# Editing a nanobody against a Rhodoblastus acidophilus chemotaxis protein

A surface that mixes charged and nonpolar groups poses two chemical problems at once. A binder must replace the water it strips from polar side chains, and it must fit closely against hydrophobic ones. The site considered here, on a chemotaxis protein from Rhodoblastus acidophilus, presents both kinds across helices and loops.

The target, possibly one domain of the protein: MTARPEGETDLASALERAAEALRLTSARLHRVETAISEVMRTSGGASLSHFADLQELDRSAQEVAGLADFIDQLGRRTPGAVMVDVAEAVRPLLLRDLARFLARHPTPAAAPSHAEDDDVFFAQG

The starting nanobody: EVQLVESGGGLVQAGGSLRLSCAASGRTEGIYLAGWFRQAPGKERTFVARIYVRSGRTYYADSVKGRFTISRDNAKNTVYLQMNSLKPEDTAIYYCAAGRAYDYSDETEYWGQGTQVTVSS

The two are predicted to dock like this:
Amino acid sequence: MTARPEGETDLASALERAAEALRLTSARLHRVETAISEVMRTSGGASLSHFADLQELDRSAQEVAGLADFIDQLGRRTPGAVMVDVAEAVRPLLLRDLARFLARHPTPAAAPSHAEDDDVFFAQG
Amino acid sequence: EVQLVESGGGLVQAGGSLRLSCAASGRTEGIYLAGWFRQAPGKERTFVARIYVRSGRTYYADSVKGRFTISRDNAKNTVYLQMNSLKPEDTAIYYCAAGRAYDYSDETEYWGQGTQVTVSS
Repeated sequence: MTARPEGETDLASALERAAEALRLTSARLHRVETAISEVMRTSGGASLSHFADLQELDRSAQEVAGLADFIDQLGRRTPGAVMVDVAEAVRPLLLRDLARFLARHPTPAAAPSHAEDDDVFFAQG
Repeated sequence: EVQLVESGGGLVQAGGSLRLSCAASGRTEGIYLAGWFRQAPGKERTFVARIYVRSGRTYYADSVKGRFTISRDNAKNTVYLQMNSLKPEDTAIYYCAAGRAYDYSDETEYWGQGTQVTVSS
């Protein structure tokens, strides 16, 4: 039994999970853009303002992907010994699925573990 | 759907080396995490090594640090475990695992069928 909540993990791992969440968001934005473009193409009703809006959506997806890359680089440069309380960090988030994704972490490598943690790939955060 | 296939196990003398491979096939987009676990007869599976495939950052169980090295070849969707200075207590079935996500609620772990490693005295 650890002295800390099971949501504590190294900062580098937390940053890598945050980067992955951003990549998932970017991929979702691209899927939405594709769906809208297809509807506009098949309906024949596209306007210049609709194309401008789609360009801004694509830009937003690229910006989110760029933030993911940046955060990933920060994680690669973060000392492995720096620990954070991810469970507390996600508490104010309104989107429950995002909070769960960010708080769920790979089984700790060097910390004390329970037998249950040892036989699963992801531990509860 | 992702399928993981391990290979490279076998019988080896103590002090020897083996290299395990784990090849991923199917819908491999979204795999961002991979690792190795092992299970000795009658015991629970235990963590061996883990790698974040994009960054290359690695983590090891204390019992294998300095002897085992995990690596990846993203072009081949393959993860390796180089095992050196093997000991009889390393005898186990070694399983590859991967973490994959399409979105926040669709994070899934996949497991291979395992490859036997036997280290004789």

None of these binders has been made or assayed, and all structures and outcomes are predictions. Residues are numbered sequentially along each chain, without an antibody numbering scheme. Each round edits the working design, the best nanobody so far, in its binding loops (CDR1, CDR2 and CDR3).

1. Arg50→Lys, Ser55→Ile and Arg57→Tyr alter CDR2, alongside Tyr102→Ser at the interface's edge in CDR3. Arg50 hydrogen-bonds to target Thr107, Ser55 to target Glu16 and Arg76, and Arg57 to target Gly75 and Thr78. The result is a large predicted loss. No reliable pose emerges, perhaps because several polar contacts are disturbed together.

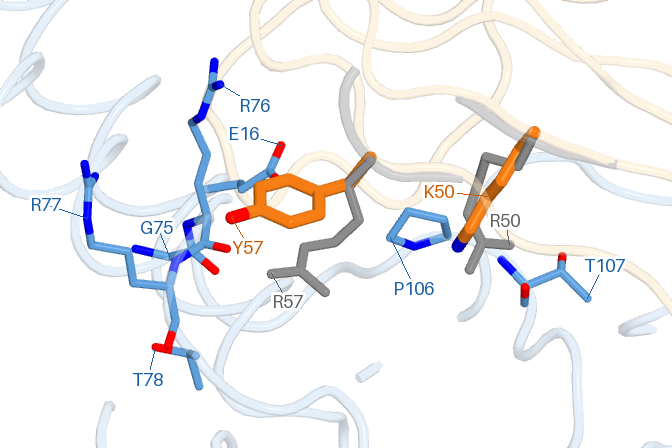
Arg57→Tyr and Arg50→Lys overlaid on the earlier pose near target Gly75 and Thr107, with old side chains gray, new ones orange and target residues blue. Each close-up shows one of several predicted models, with close polar atoms joined by dashes; only those that persist from model to model count as bonds in the text.

2. This round combines Arg54→Gln, Arg57→Ser and Asp103→Asn. In CDR2, Arg54 forms a salt bridge with target Glu20 and Arg57 reaches target backbone; in CDR3, Asp103 makes little contact. The set is expected to reduce affinity. The binder shifts, bringing Gln54 against target Ala27 and His30, and Ser57 to target Asp69. Losing the salt bridge may loosen the original placement.

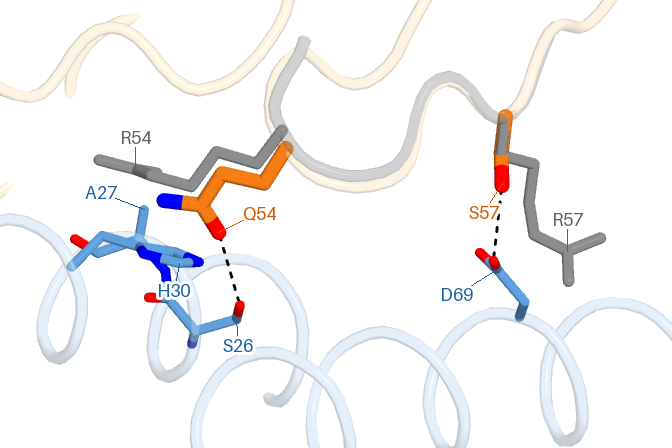
Arg57→Ser and Arg54→Gln near target Ala27, His30 and Asp69, with the old binder overlaid on the new pose.

3. Arg50→Val and Ser55→Glu replace two hydrogen-bonding residues, while Tyr104→Met removes a CDR3 ring from the patch formed by target Ala21, Leu24, Asp97, Leu98 and Phe101. Together they are predicted to be damaging. The binder docks differently, with Val50 against target Phe51 and Met104 lacking a stable partner, which suggests that the replaced residues help locate it.

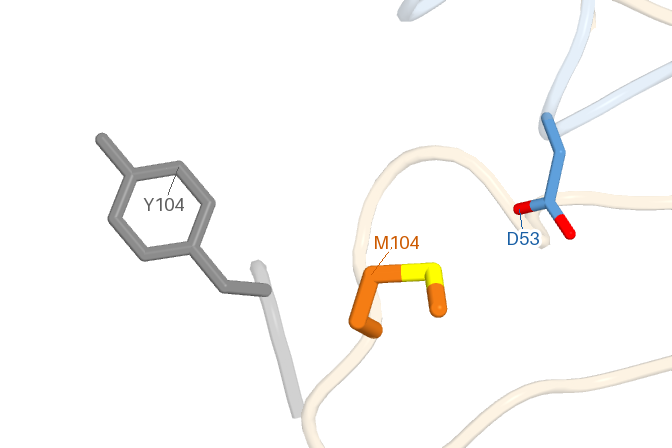
Tyr104→Met and target Asp53, with the old binder overlaid on the new pose.

4. Next come Leu33→Tyr in CDR1 and Ala101→Asp and Glu107→Asp in CDR3. Leu33 touches target Pro106, Phe121 and Phe122, Ala101 meets target Leu24, and Glu107 pairs with target Arg17 and Arg104. A large predicted loss follows, without a dependable pose. Crowding, a charge beside leucine and a shortened acid are all plausible causes.

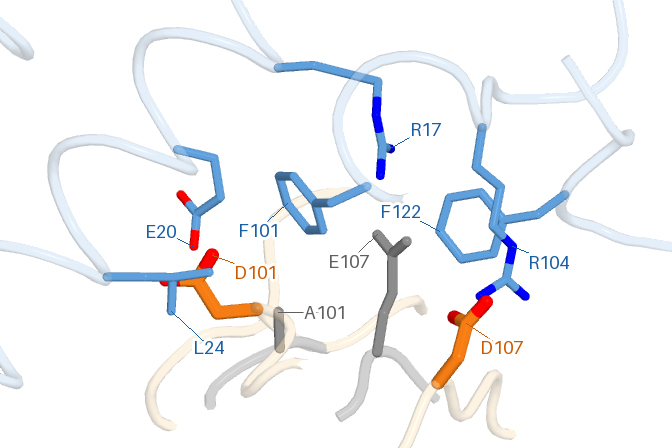
Glu107→Asp and Ala101→Asp overlaid on the earlier pose near target Arg17, Leu24 and Arg104.

5. The edits are Tyr52→Asn, Tyr102→Leu and Tyr104→Phe. Tyr52 in CDR2 rests against target Glu16, Tyr102 grazes the surface, and Tyr104 hydrogen-bonds to target Thr25 from its largely hydrophobic patch. The combination is expected to enhance affinity and becomes the working design. Phe104 keeps the packing without the hydroxyl. In a shifted pose, Asn52 hydrogen-bonds to target Glu16, while Arg50 gains a salt bridge to that glutamate and a hydrogen bond to target Ser13. Better pairing of the carboxylate may explain the gain, although no edit is isolated.

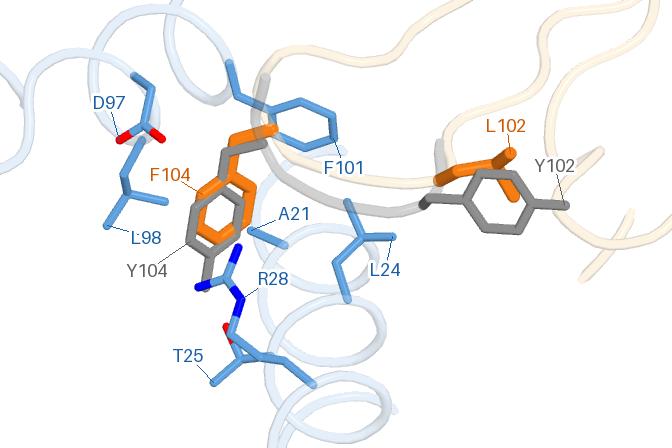
Tyr104→Phe and Tyr102→Leu near target Leu24, Thr25 and Phe101.

6. Leu33→Met changes a contact with target Phe122, and Asn52→Pro replaces a partner of target Glu16. The pair brings a predicted loss. Both new residues touch the same partners in a shifted pose, but proline cannot donate the hydrogen bond and may also strain CDR2.

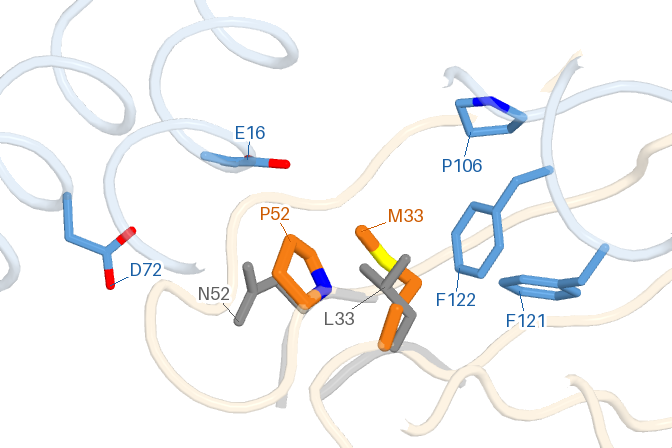
Leu33→Met and Asn52→Pro near target Glu16 and Phe122.

7. Arg50→Lys accompanies Gly56→Thr, Ser105→Ile and Glu109→Gln. Arg50 links target Ser13, Glu16 and Thr107, Glu109 bonds to the backbone of target Phe121 and Phe122, and the other two make glancing contacts. The set is predicted to be severely damaging, and its placement is uncertain. Lysine keeps the charge but probably cannot reproduce arginine's spread of hydrogen bonds.

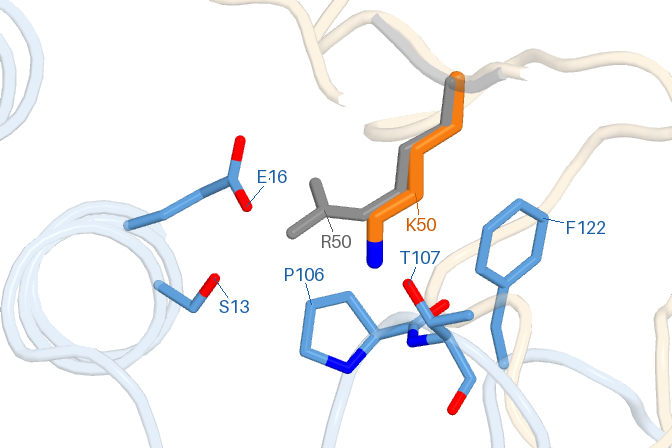
Arg50→Lys overlaid on the earlier pose near target Ser13, Glu16 and Thr107.

8. Leu33→Val shortens a side chain lying against target Phe122, and Gly99→Leu adds one where CDR3 only brushes that ring. This is a predicted gain, and both edits are kept. The pose adjusts so that Val33 meets target Pro106 and Leu99 lies along target Pro106, Thr107 and Pro108, while some packing against target Phe121 disappears. Moving nonpolar bulk between the loops appears to suit this proline-rich stretch.

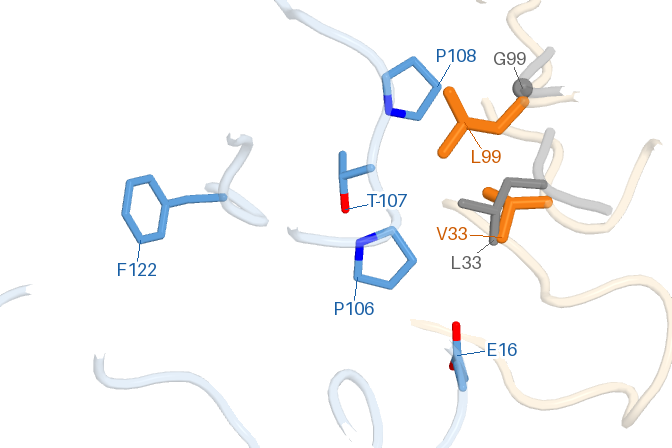
Leu33→Val and Gly99→Leu near target Pro106, Pro108 and Phe122.

9. Val33→Leu, Ala97→Val and Ser105→Arg enlarge residues that touch target Pro106, Pro108 and, faintly, Asp97, respectively. Affinity is expected to fall sharply. Leu33 and Val97 now meet target Phe121, Arg50 loses target Pro106, and Arg105 approaches target Arg28. Disrupted proline packing and charge repulsion could both contribute.

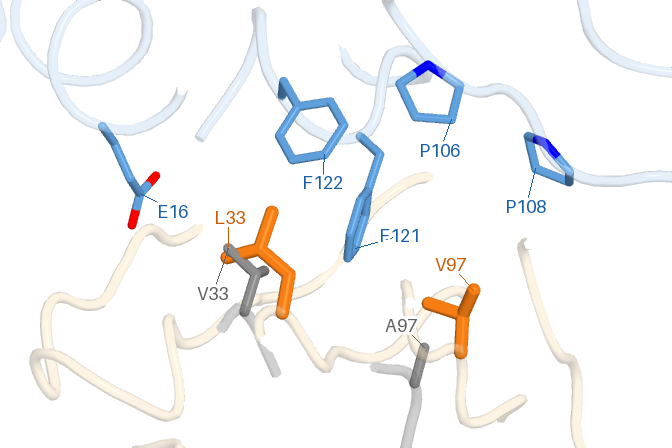
Val33→Leu and Ala97→Val near target Pro106, Pro108 and Phe121.

10. Arg54→Asp, Leu102→Gly and Asp103→Glu come together. Arg54 and Asp103 form salt bridges with target Glu20 and Arg28, respectively, while Leu102 skims target Leu24. The predicted loss is large, with no trustworthy pose. Asp54 would likely repel the target glutamate, and glycine may loosen CDR3.

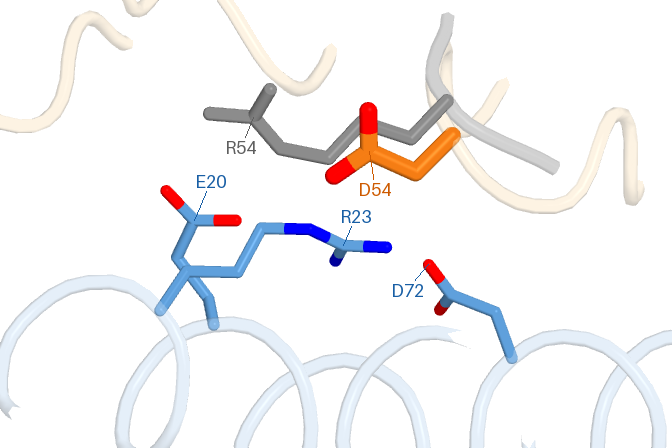
Arg54→Asp overlaid on the earlier pose near target Glu20 and Arg23.

11. This round makes Tyr32→Arg, Ser55→Ile, Ala101→Lys and Phe104→Ile. Tyr32 in CDR1 hydrogen-bonds to target Arg17, Ser55 contacts target Asp72 and Arg76, and Ala101 and Phe104 share the hydrophobic patch. The edits are predicted to be highly damaging. No pose is convincing, but new positive charges beside an arginine and a nonpolar surface are reasonable suspects.

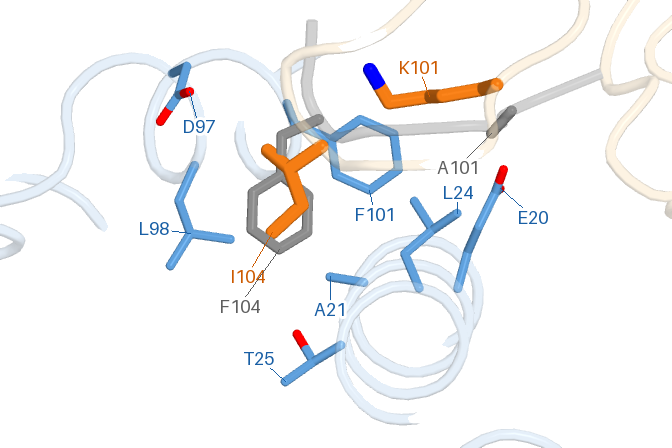
Phe104→Ile and Ala101→Lys near target Leu24, Leu98 and Phe101.

12. Ser55→His, Ala101→Arg and Phe104→Trp add bulk beside target Asp72 and the hydrophobic patch, while Ala98→Gly trims a marginal contact with target Pro108. They are expected to reduce affinity greatly. The complex has no well-defined arrangement, possibly because the larger side chains do not fit.

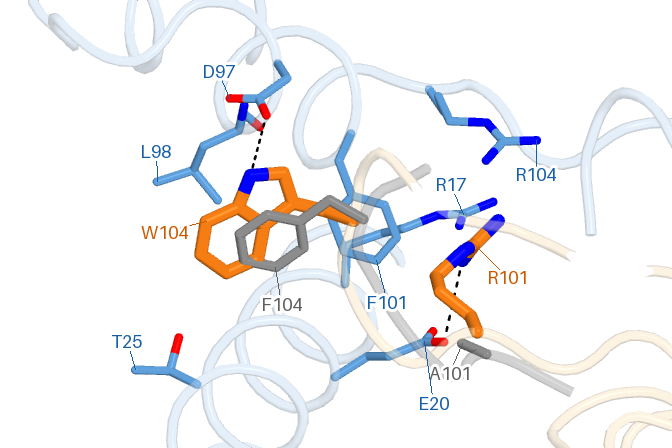
Phe104→Trp and Ala101→Arg near target Arg17, Leu98 and Phe101.

13. Tyr59→Leu and Phe104→Leu replace two rings, the first hydrogen-bonded from CDR2 to target Ser13 and Glu16, the second seated in the hydrophobic patch. A predicted loss results. The pose shifts, Leu59 finds no lasting contact, and Leu104 no longer reaches target Leu24. Leucine apparently supplies neither the polar tip nor the broad face these sites favor.

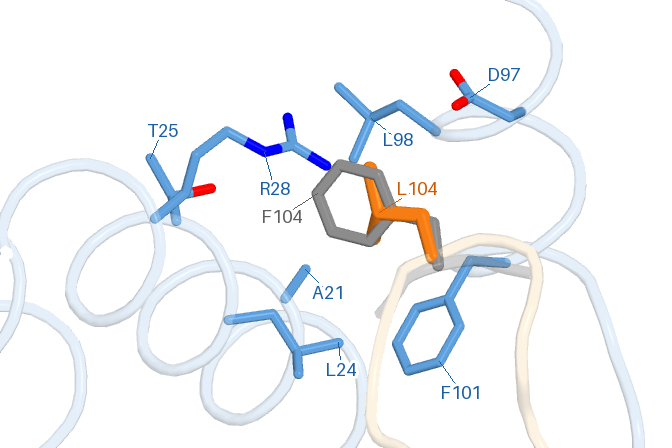
Phe104→Leu near target Ala21, Leu24 and Phe101.

14. Arg57→Asn and Glu109→Val replace residues that bond to target backbone, the former at Gly75, Arg76 and Thr78 and the latter at Ala109. The pair is predicted to be tolerated, with essentially no change, and is not carried forward. Asn57 rests against target Arg76 and Val109 against target Pro108. The lost hydrogen bonds may be worth little more than bonds to water.

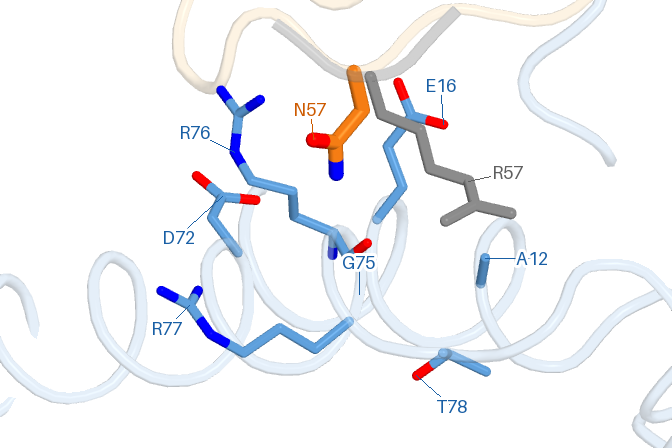
Arg57→Asn near target Gly75, Arg76 and Thr78.

15. Tyr32→His joins three CDR3 edits, Arg100→Ala, Asp103→Ser and Thr108→Arg. Tyr32 contacts target Arg17 and Glu20, Asp103 pairs with target Arg28, and the others have no consistent partner. The set is predicted to be advantageous, and all four edits enter the working design. His32 retains only target Glu20, Ser103 gives up the salt bridge, and Ala100 and Arg108 remain unengaged. Binder Glu109 gains a salt bridge with target Arg104, which may help, but the contacts do not clearly explain the result.

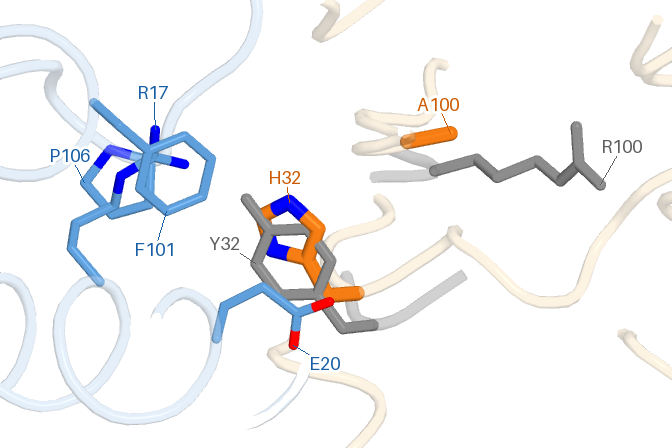
Tyr32→His and Arg100→Ala with target Arg17 and Glu20.

16. Ser55→Tyr, Ala101→Val and Glu107→Asp are tried together. Ser55 touches target Asp72 and Arg76, Ala101 meets target Leu24 and Phe101, and Glu107 bridges target Arg17 and Arg104. The outcome is a large predicted loss. All those partners remain, and although Tyr59 loses packing against target Glu16, the contacts leave so large an effect unexplained.

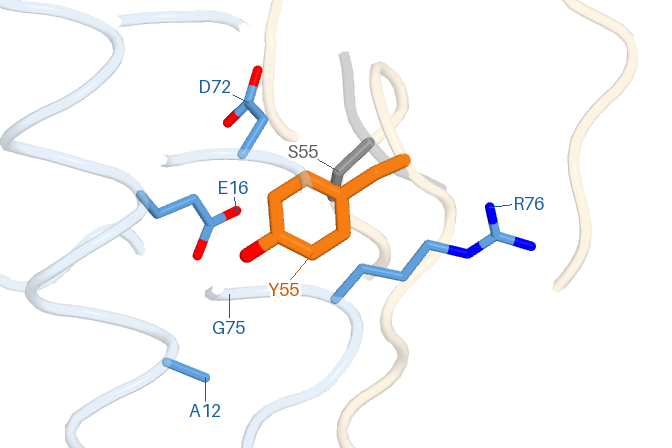
Ser55→Tyr near target Asp72 and Arg76.

17. Arg50→Tyr replaces the residue joining target Ser13 and Glu16 to target Pro106 and Thr107, while Tyr110→Lys alters a CDR3 position with no regular contact. Affinity is expected to drop steeply, and no credible pose is found. Losing the arginine's network is the likelier cause, although Tyr110 could support the loop itself.

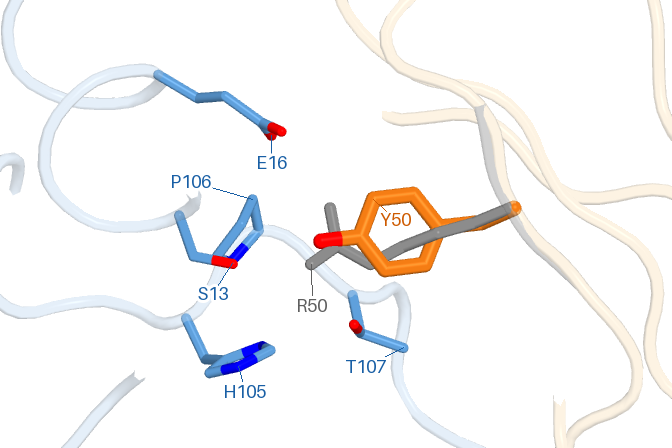
Arg50→Tyr overlaid on the earlier pose near target Ser13, Glu16 and Pro106.

18. Arg57→Pro, Tyr59→Trp, Leu99→Phe and Ser105→Asn span two loops. Arg57 bonds to target backbone and Tyr59 to target Asp10, Ser13 and Glu16; Leu99 covers target Pro106, and Ser105 grazes target Asp97. The combination is predicted to be strongly damaging. Pro57 and Trp59 pack without those hydrogen bonds, Phe99 moves to target Pro108, and Val33 loses target Pro106. A new bond from Asn105 to target Asp97 seems insufficient compensation.

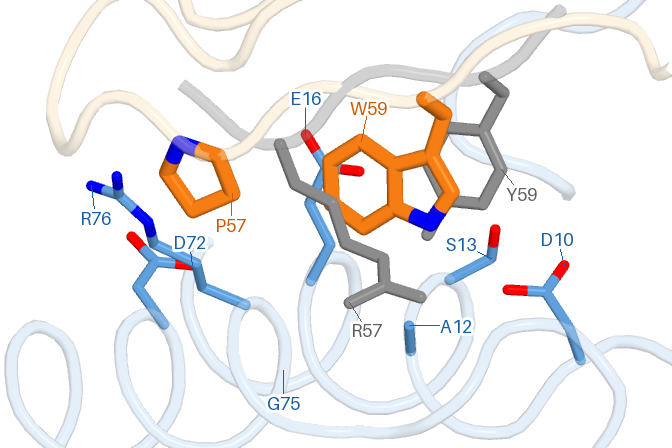
Tyr59→Trp and Arg57→Pro near target Asp10, Ser13, Glu16 and Arg76.

The best design is the one from round 15, a large predicted gain over the start. It carries Tyr32→His, Leu33→Val, Tyr52→Asn, Gly99→Leu, Arg100→Ala, Tyr102→Leu, Asp103→Ser, Tyr104→Phe and Thr108→Arg.

Its sequence: EVQLVESGGGLVQAGGSLRLSCAASGRTEGIHVAGWFRQAPGKERTFVARINVRSGRTYYADSVKGRFTISRDNAKNTVYLQMNSLKPEDTAIYYCAALAALSFSDEREYWGQGTQVTVSS

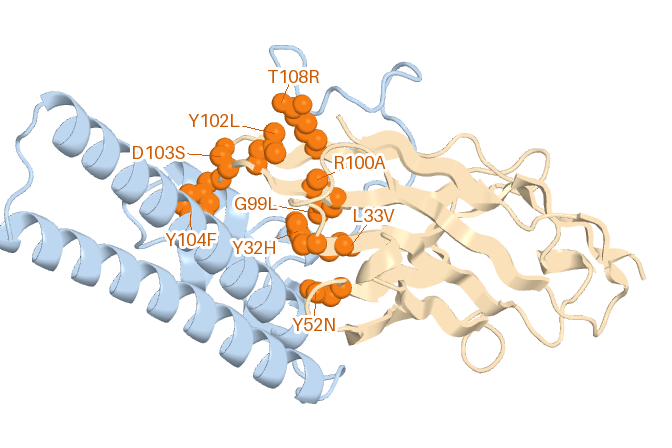
The final complex, with the target pale blue, the binder pale orange and side chains that differ from the start as orange spheres.

Because every round combines edits, preferences at single positions remain inferences. The predictions favor hydrogen-bond donors around target Glu16, supplied by binder Arg50, Asn52 and Tyr59. They also favor complementary charges, with Arg54 facing target Glu20 and Glu107 reaching target Arg17 and Arg104. On nonpolar surfaces they favor Phe104 and a small Ala101 against target Leu24 and Phe101, and the aliphatic pair Val33 and Leu99 against target Pro106. Binder positions 57 and 109 appear more forgiving than their hydrogen bonds suggest.

The predictions disfavor sets that replace binder Arg50, even with lysine, reverse the charge at 54, enlarge Ser55, put a charge at 101 or shorten Glu107. In these models, the target prefers polar side chains with the right reach and hydrophobic ones sized to the space available.